The target is the nitrite reductase (NAD(P)H) small subunit from Actinomycetes.

Target sequence: MTLTTHTADRVRVCAVSDLEVERGRAALFGTVQIALFLLADGSVHAVSNLDPYSGAHVMSRGIVGTRGDIPTLASPMHKQVFDLRTGSCIDTQGKDSATLRVWRVAVVDGQVELNIEEIR

Starting minibinder sequence: GVVLELGDVEFEFDEDEAKELFKEFKEYAEDYYKKNPGGMSYFNLFKAFLSEKYDVAFFLEDFSKKKRKKFKKKFKKYMSEDDLELLDQ

The predicted pose of the binder on its target:
Amino acid sequence: MTLTTHTADRVRVCAVSDLEVERGRAALFGTVQIALFLLADGSVHAVSNLDPYSGAHVMSRGIVGTRGDIPTLASPMHKQVFDLRTGSCIDTQGKDSATLRVWRVAVVDGQVELNIEEIR
Amino acid sequence: GVVLELGDVEFEFDEDEAKELFKEFKEYAEDYYKKNPGGMSYFNLFKAFLSEKYDVAFFLEDFSKKKRKKFKKKFKKYMSEDDLELLDQ
């Protein structure tokens, strides 16, 4: 059996070159869906594909923006706006606060890597 | 052997390995659906199973009928008729 190896505590998800600027793309690790975003400044962000307000796996289709210095992701379904770095909802559209799950991203030799324990 | 590609990773299984893989998958699936009624499709669950077993991630975007059909063709002798029908849902 031939496998791609990775470090004991990280998983390689994709190459940075697999991502288009400000266009989300969804990946799977186990049963967890991860929405990946490459921003114009070259940063890569990983958030749950699960919209905490709708319960639908749609965040990869969200709209990237900014509010002040904060990079944001707006839900395609209900227009809540999340801070891409923290997952905090900064515009709830009149609803109670909820948090979008986020994961730390490492870019190593052009490869996007996440911490396995953070995903679990 | 049988070759399976998931994302950038290629798996190759001999006959005994394929049989054990699907035995293990059926147990994984039984547990998953007991806890998650109406959850992920059987095909996507197999991908999730492989992802967990081998610590591999891959993009979701490619669930075309053609790719599912190719998968069924490669693995049909290791799966029951009921399992094969589940892959069409």

All structures and binding changes described here are computed predictions, not laboratory measurements.

## Step 1: Positions 44 and 57

Compared with the starting design, the binder carrying N44L/A57P shows a gain in predicted affinity. In the binder's loop, Ala57 rests against target Val13 and Phe29, and proline extends that contact to Val11 and Arg12. Position 44, in helix 2, only grazes target Leu28 either way. Proline's ring plausibly covers the nonpolar strand surface better, though its effect is not isolated. Both substitutions are carried forward.

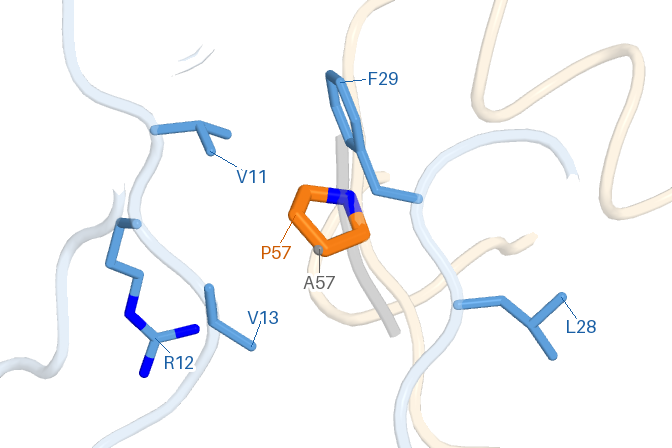
A57P with target Val11, Arg12, Val13, Leu28 and Phe29, showing the old side chain in gray, the new in orange and the target's residues in blue. The close-ups each come from a single predicted structure, whose polar contacts are dashed; the text follows the consensus of the predictions, so the two can differ.

## Step 2: Positions 51, 52 and 55

S51N/E52Q/D55W pushes predicted binding sharply downward and is dropped. Beforehand, Ser51 in binder helix 2 hydrogen-bonds to the backbone of target Gly30, and Glu52 makes only glancing contact. Loop residue Asp55 lies against target Phe29 and forms a salt bridge with Arg120. The variant cannot be placed reliably, so lost polar pairing and tryptophan's bulk are only possible causes.

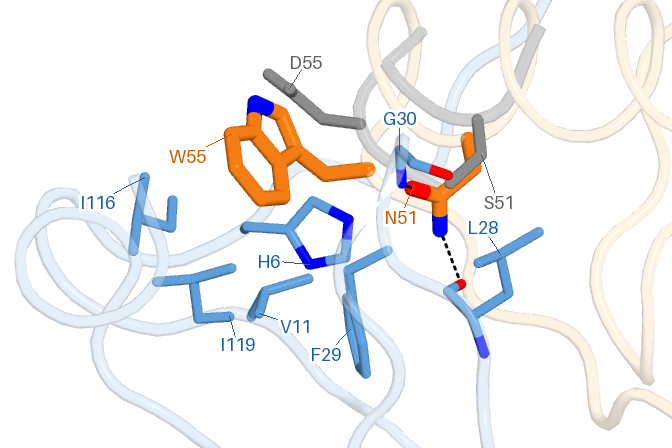
D55W and S51N, with target residues including Val11, Phe29, Gly30 and Ile116.

## Step 3: Positions 27 and 35

Prediction places E27K/K35E level with the best design so far. Neither of these binder helix 1 positions holds a steady contact with the target before or after, which probably explains why swapping their charges matters little. The pair is not kept.

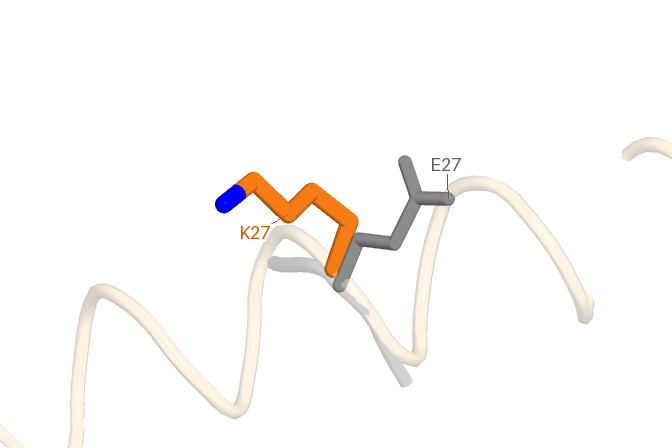
E27K, with no target residue near enough to draw.

## Step 4: Positions 57, 58 and 59

Relative to the best design so far, P57L/F58V/F59Q shows a large loss of predicted affinity and is discarded. Before the change, binder Pro57 covers its nonpolar patch, Phe58 forms a backbone hydrogen bond with target Leu28, and Phe59 lies across target Cys14, Asp18, Leu19, Arg25 and Ala27. No dependable binding arrangement emerges afterward. This loop appears important, but the blame cannot be divided.

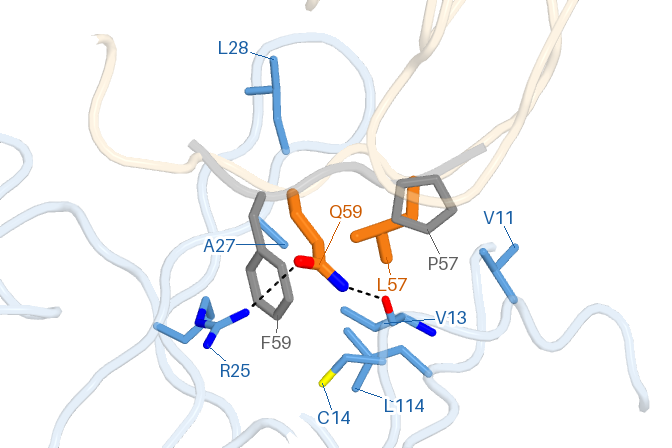
P57L and F59Q, with target residues including Val11, Val13, Cys14, Arg25 and Ala27.

## Step 5: Positions 51, 59 and 61

S51N/F59D/E61Q drives modelled binding far downward and is set aside. It replaces the binder's hydrogen-bonding Ser51, its ring at 59, and the charge through which loop residue Glu61 pairs with target Arg25. Aspartate may be a poor fit beside target Ala27 and the acidic Asp18, although the complex is too uncertain to show new contacts.

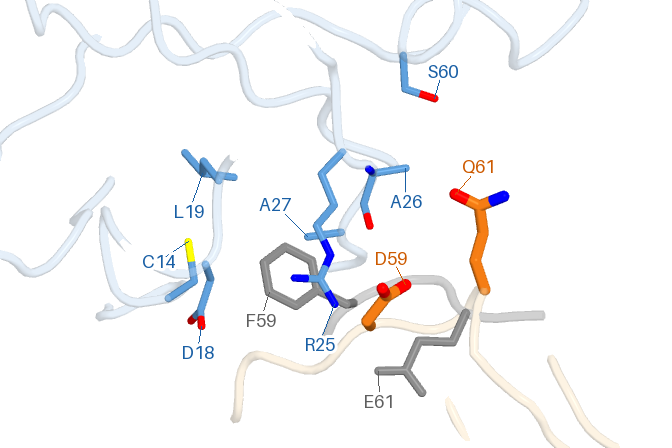
F59D and E61Q laid onto the earlier design's pose, with target residues including Cys14, Asp18, Arg25 and Ala27.

## Step 6: Positions 8, 58 and 60

The computed ranking puts D8M/F58V/L60I far below the best design so far. Binder loop residue 8 loses its salt bridge to target Arg12. Val58 and Ile60 keep their backbone hydrogen bonds to target Leu28 and Ala26, but the binder shifts, and its Tyr32, Ala48 and Asp55 lose packing against target Thr31, Gly30 and Phe29, respectively. Either the missing charge or the β-branched side chains could be responsible. None is retained.

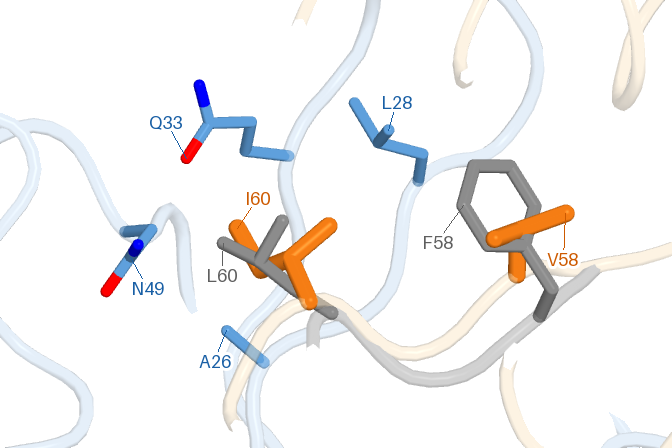
L60I and F58V beside target Ala26, Leu28, Gln33 and Asn49.

## Step 7: Positions 32 and 58

The binder carrying Y32I/F58S has lower predicted affinity than the best design so far and is not adopted. In helix 1, Tyr32 rests on target Thr31, which isoleucine hardly reaches. Binder Ser58 preserves the backbone bond to target Leu28, but both it and Leu60 stop packing there. Thinner coverage may explain the loss, even though binder Phe63 now meets Leu28.

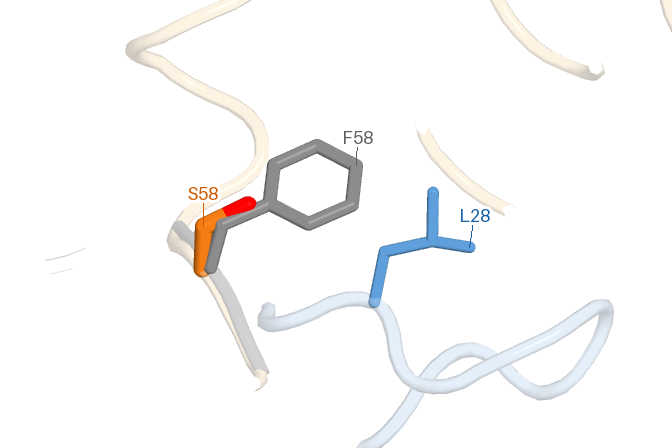
F58S beside target Leu28.

## Step 8: Positions 28, 45 and 55

Y28M/L45A/D55L moves expected binding downward and is left behind. Binder helix residues 28 and 45 give up light contacts with target Thr31, and Ala48 also comes away from it. Leu55 lies against target Phe29 and Ile116 but cannot form the salt bridge to Arg120, which passes to binder Glu52. Since that bridge is replaced, looser packing around Thr31 is a reasonable suspect.

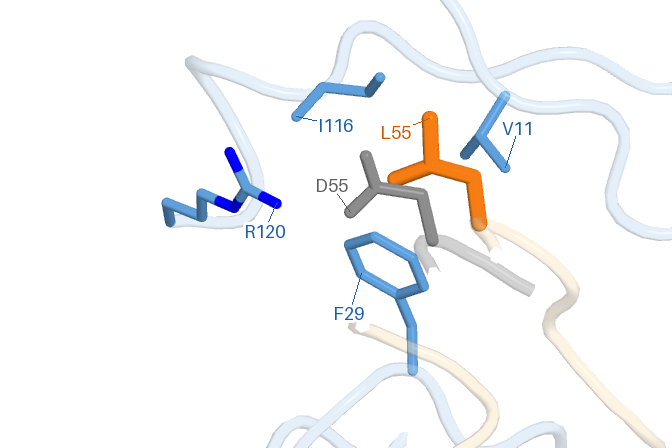
D55L with target Val11, Phe29, Ile116 and Arg120.

## Step 9: Positions 48, 58 and 63

Prediction ranks A48G/F58L/F63I above the best design so far. In binder helix 2, Ala48's packing against target Gly30 and Thr31 gives way to a backbone hydrogen bond between Gly48 and Gly30. In the loop, Leu58 keeps its backbone bond to target Leu28, while Ile63 packs against that residue, as Phe63 did not. Binder Glu52 takes over target Phe29 and Arg120 from Asp55 and also meets Gly30.

Removing a methyl group may let the helix settle closer, but the credit belongs to the set. All three substitutions are carried forward.

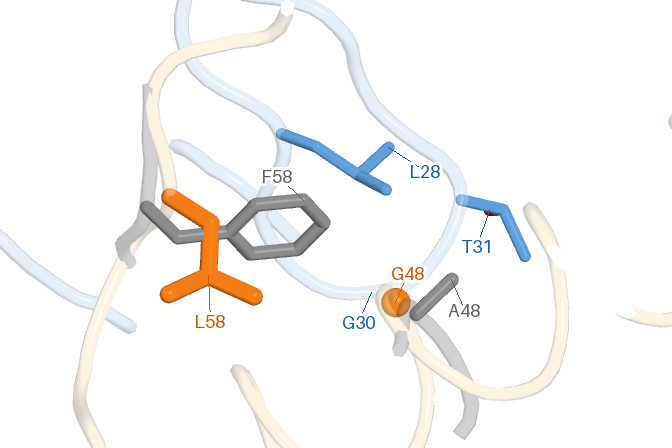
A48G and F58L with target Leu28, Gly30 and Thr31.

## Step 10: Positions 48, 55 and 59

Against the best design so far, G48Y/D55W/F59Q shows a steep fall in predicted affinity and is rejected. Tyrosine adds bulk where binder Gly48 meets the backbone of target Gly30, tryptophan replaces the lightly engaged Asp55, and glutamine removes the ring covering target Cys14 and Ala27. Crowding and lost nonpolar contact are plausible, but there is no trustworthy placement to confirm either.

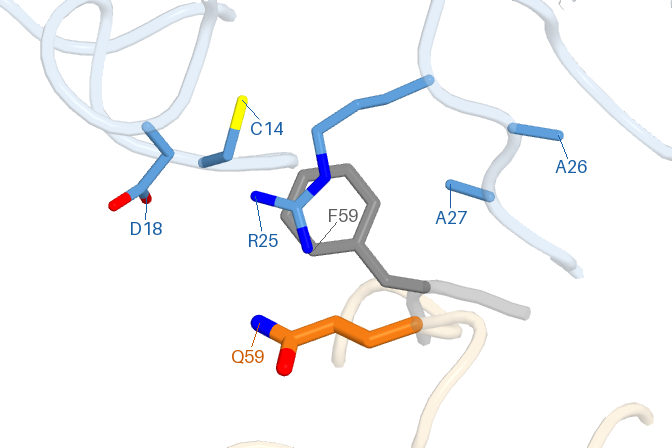
F59Q laid onto the earlier design's pose, with target Cys14, Asp18, Arg25, Ala26 and Ala27.

## Step 11: Positions 32 and 47

Y32R/K47Q leaves modelled binding essentially where it is and is not kept. Binder Arg32 only brushes target Thr31, where tyrosine packed, and position 47 in helix 2 stays at the fringe of target Leu28. The tyrosine contact therefore seems dispensable in this setting.

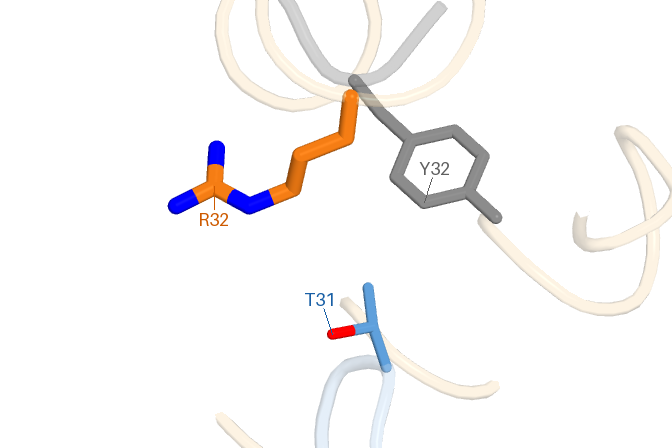
Y32R beside target Thr31.

## Step 12: Positions 55, 61 and 63

D55P/E61R/I63R is computed to fall below the best design so far and is dropped. Binder Pro55 gains packing against target Val11 and Phe29, but neither arginine finds a steady partner. Glu61's salt bridge to target Arg25 disappears, as does Ile63's contact with target Leu28. Other binder residues step in around Leu28, which makes the charge reversal near Arg25 the likelier cost.

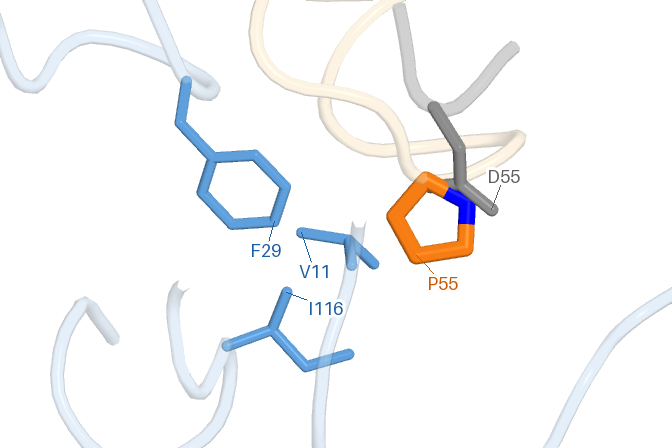
D55P with target Val11, Phe29 and Ile116.

## Step 13: Positions 44, 59 and 61

Compared with the best design so far, L44M/F59S/E61W has much lower predicted affinity and is discarded. Binder residue 44 moves from target Leu28 to Gln33. Ser59 merely skims target Ala26 and Ala27, abandoning phenylalanine's broad contact, and Trp61 leans on target Arg25 and Ala26 without a salt bridge. Binder Glu52 loses its packing and salt bridge too. Tryptophan's added surface apparently cannot compensate.

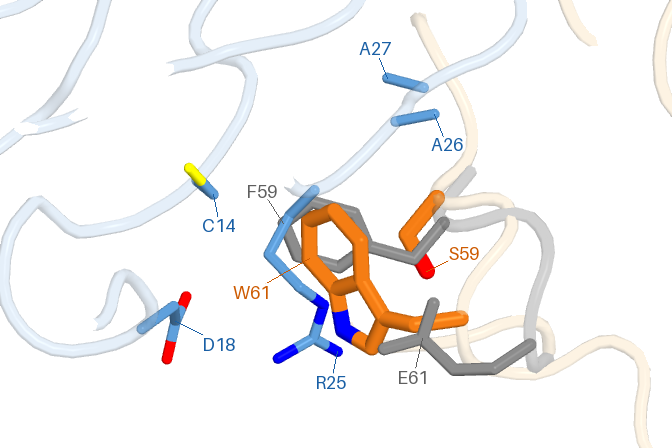
F59S and E61W with target Cys14, Asp18, Arg25, Ala26 and Ala27.

## Step 14: Positions 8, 28 and 44

D8E/Y28E/L44I pushes predicted binding neither up nor down and is not adopted. Either acid at binder position 8 just reaches target Arg12, and residue 28 loses only faint contacts. Ile44 engages target Leu28 less than leucine does, and binder Ile63 slips off it, but Leu60 moves in, perhaps balancing the exchange.

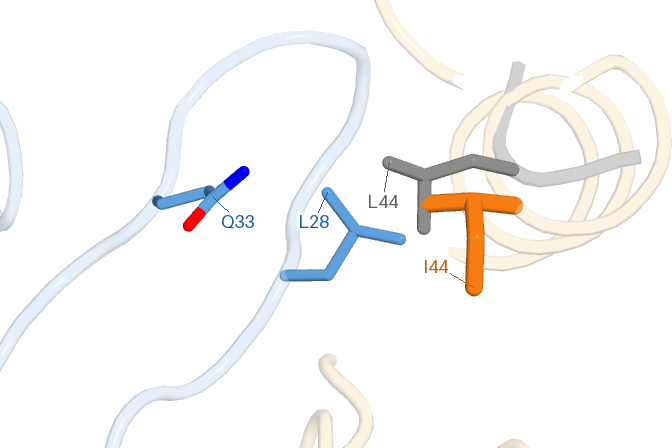
L44I with target Leu28 and Gln33.

## Step 15: Positions 51, 57 and 59

Modelling places S51M/P57A/F59Q far below the best design so far. The binder gives up the hydroxyl that bonds to target Gly30, the proline over target Val11, Val13 and Phe29, and the aromatic ring over Cys14 and Ala27. Any of these could matter, and the variant finds no convincing position on the target. It is set aside.

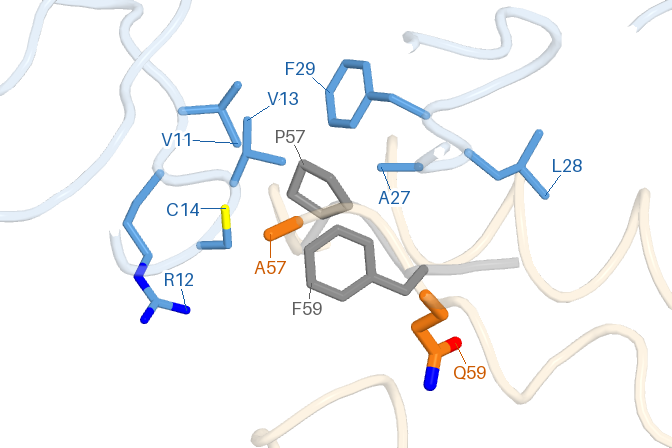
F59Q and P57A laid onto the earlier design's pose, with target residues including Val11, Val13, Cys14, Ala27 and Phe29.

## Step 16: Positions 48 and 59

The binder carrying G48A/F59L shows a large loss of expected affinity relative to the best design so far. Ala48 touches target Thr31 but lacks glycine's backbone bond to Gly30, and binder Glu52 loses target Phe29, Gly30 and Arg120. Leu59 still meets target Cys14, Asp18 and Arg25 but misses Ala27. The helix changes largely reverse those of step 9, supporting a role for glycine, although leucine's shape may also cost something. Neither is retained.

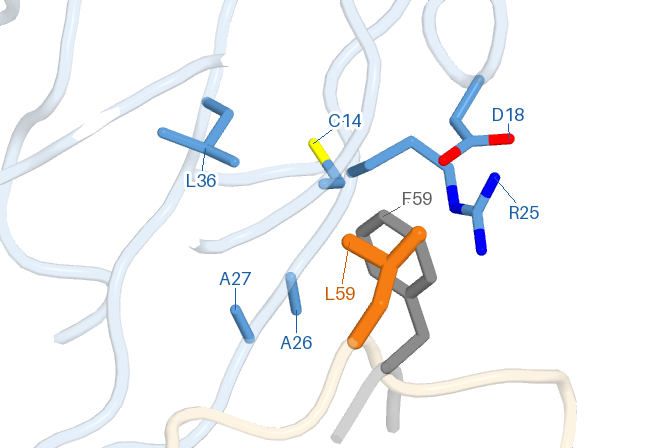
F59L with target Cys14, Asp18, Arg25, Ala26, Ala27 and Leu36.

## Step 17: Positions 8 and 63

D8M/I63L sends computed binding downward and is dropped. Binder residue 8 trades a faint contact with target Arg12 for faint ones with Asp18 and Arg25. Leu63 lets go of target Leu28, though binder Met40, Lys47 and Leu60 close around it, and Phe59 loses target Asp18. These mixed changes offer no clear explanation.

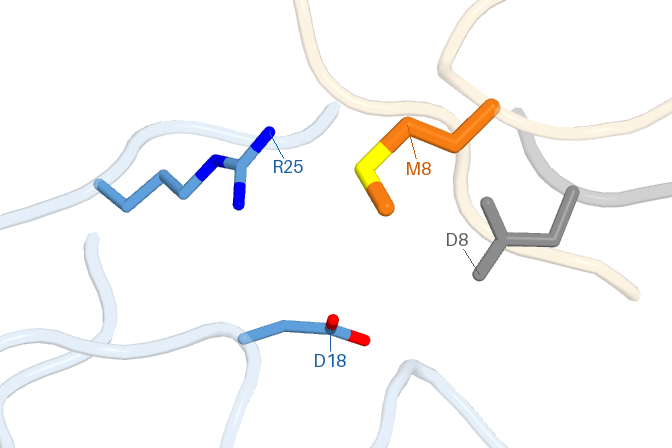
D8M with target Asp18 and Arg25, the old binder laid onto the new pose.

## Step 18: Positions 21, 47 and 59

Prediction puts L21N/K47M/F59M above the best design so far, and all three are carried forward. Binder position 21, in helix 1, has no steady target contact, and Met47 grazes target Leu28 as lysine did. Met59 retains target Cys14, Arg25 and Ala27 but not Asp18. Elsewhere, binder Asp55 gains target Ile116, Leu60 replaces Ile63 against Leu28, and Asp8 comes near the like charge of target Asp18. Flexible, nonpolar methionine may suit the patch at 59, but the contacts do not single out a cause.

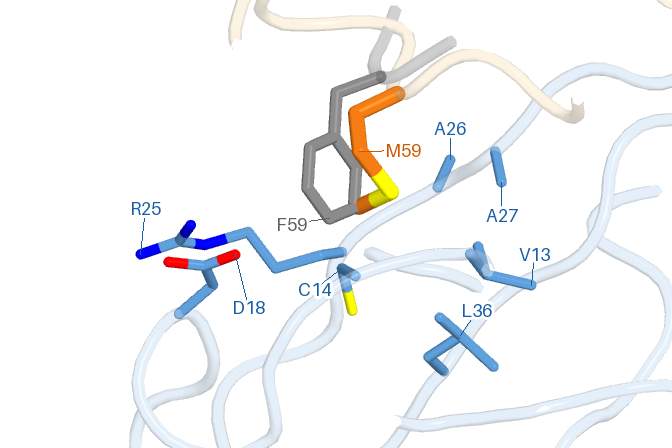
F59M with target residues including Cys14, Asp18, Arg25 and Ala27.

## Step 19: Positions 44, 59 and 63

Next to the best design so far, L44E/M59F/I63F shows a loss of predicted affinity and is not kept. Binder Phe59 adds contacts with target Ala26 and Leu36, and Phe63 settles against Leu28. However, Glu44 scarcely touches Leu28, where leucine packed, and binder Asp8 loses its salt bridge with target Arg12. A charge beside nonpolar Leu28 may contribute, and the extra aromatic contact does not rescue the set.

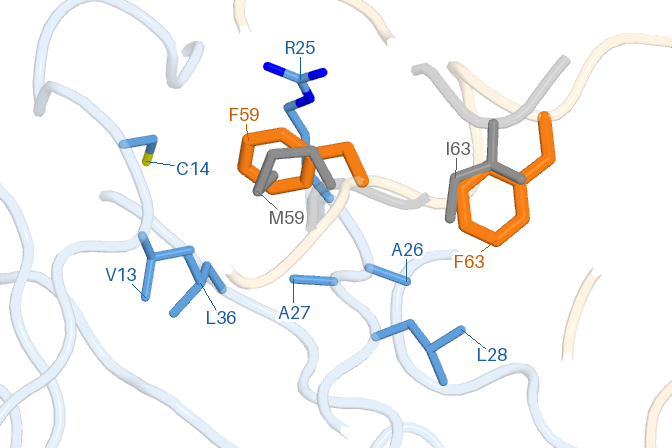
M59F and I63F with target residues including Cys14, Arg25, Ala26, Ala27, Leu28 and Leu36.

## What the target wants

The overall best design comes from step 18 and carries L21N/N44L/K47M/A48G/A57P/F58L/F59M/F63I. Its predicted binding is far better than the starting design's, and its interface is modelled with confidence.

Final sequence: GVVLELGDVEFEFDEDEAKENFKEFKEYAEDYYKKNPGGMSYFLLFMGFLSEKYDVPLMLEDISKKKRKKFKKKFKKYMSEDDLELLDQ

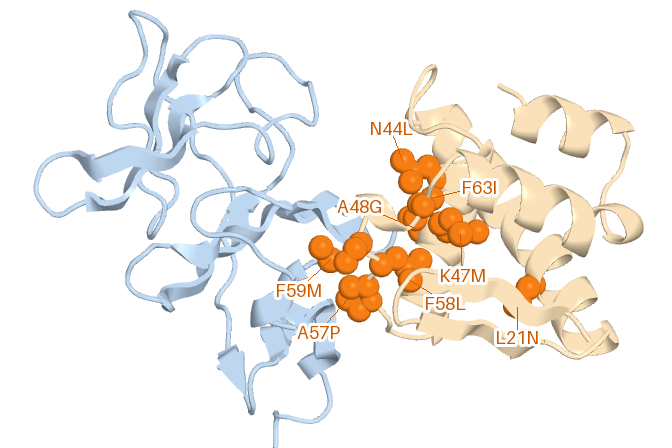
The whole final complex, with the target pale blue, the binder pale orange and side chains that differ from the start as orange spheres.

The predictions favor a binder loop running along the target's Arg25 to Phe29 strand, with backbone hydrogen bonds from binder Leu58 and Leu60 to target Leu28 and Ala26. Around these, they favor proline at 57 over target Val11, Val13 and Phe29, methionine or phenylalanine at 59 reaching target Cys14 and Ala27, and an acid at 61 facing target Arg25.

In binder helix 2, they favor glycine at 48 and serine at 51, both hydrogen-bonded to target Gly30, with Glu52 against target Phe29 and Gly30, and leucine or isoleucine at 44 near target Leu28. An acid at binder position 8, near target Arg12, also appears useful. Binder positions 27, 32, 35 and 47 tolerate some change.

The predictions argue against polar residues at 59, any side chain at 48 in place of glycine, replacing Ser51 or Glu61, methionine at 8, tryptophan at 55 and valine at 58. Leucine at 59 and glutamate at 44 also deserve caution. Because every step combines substitutions, each of these single-position preferences remains an inference.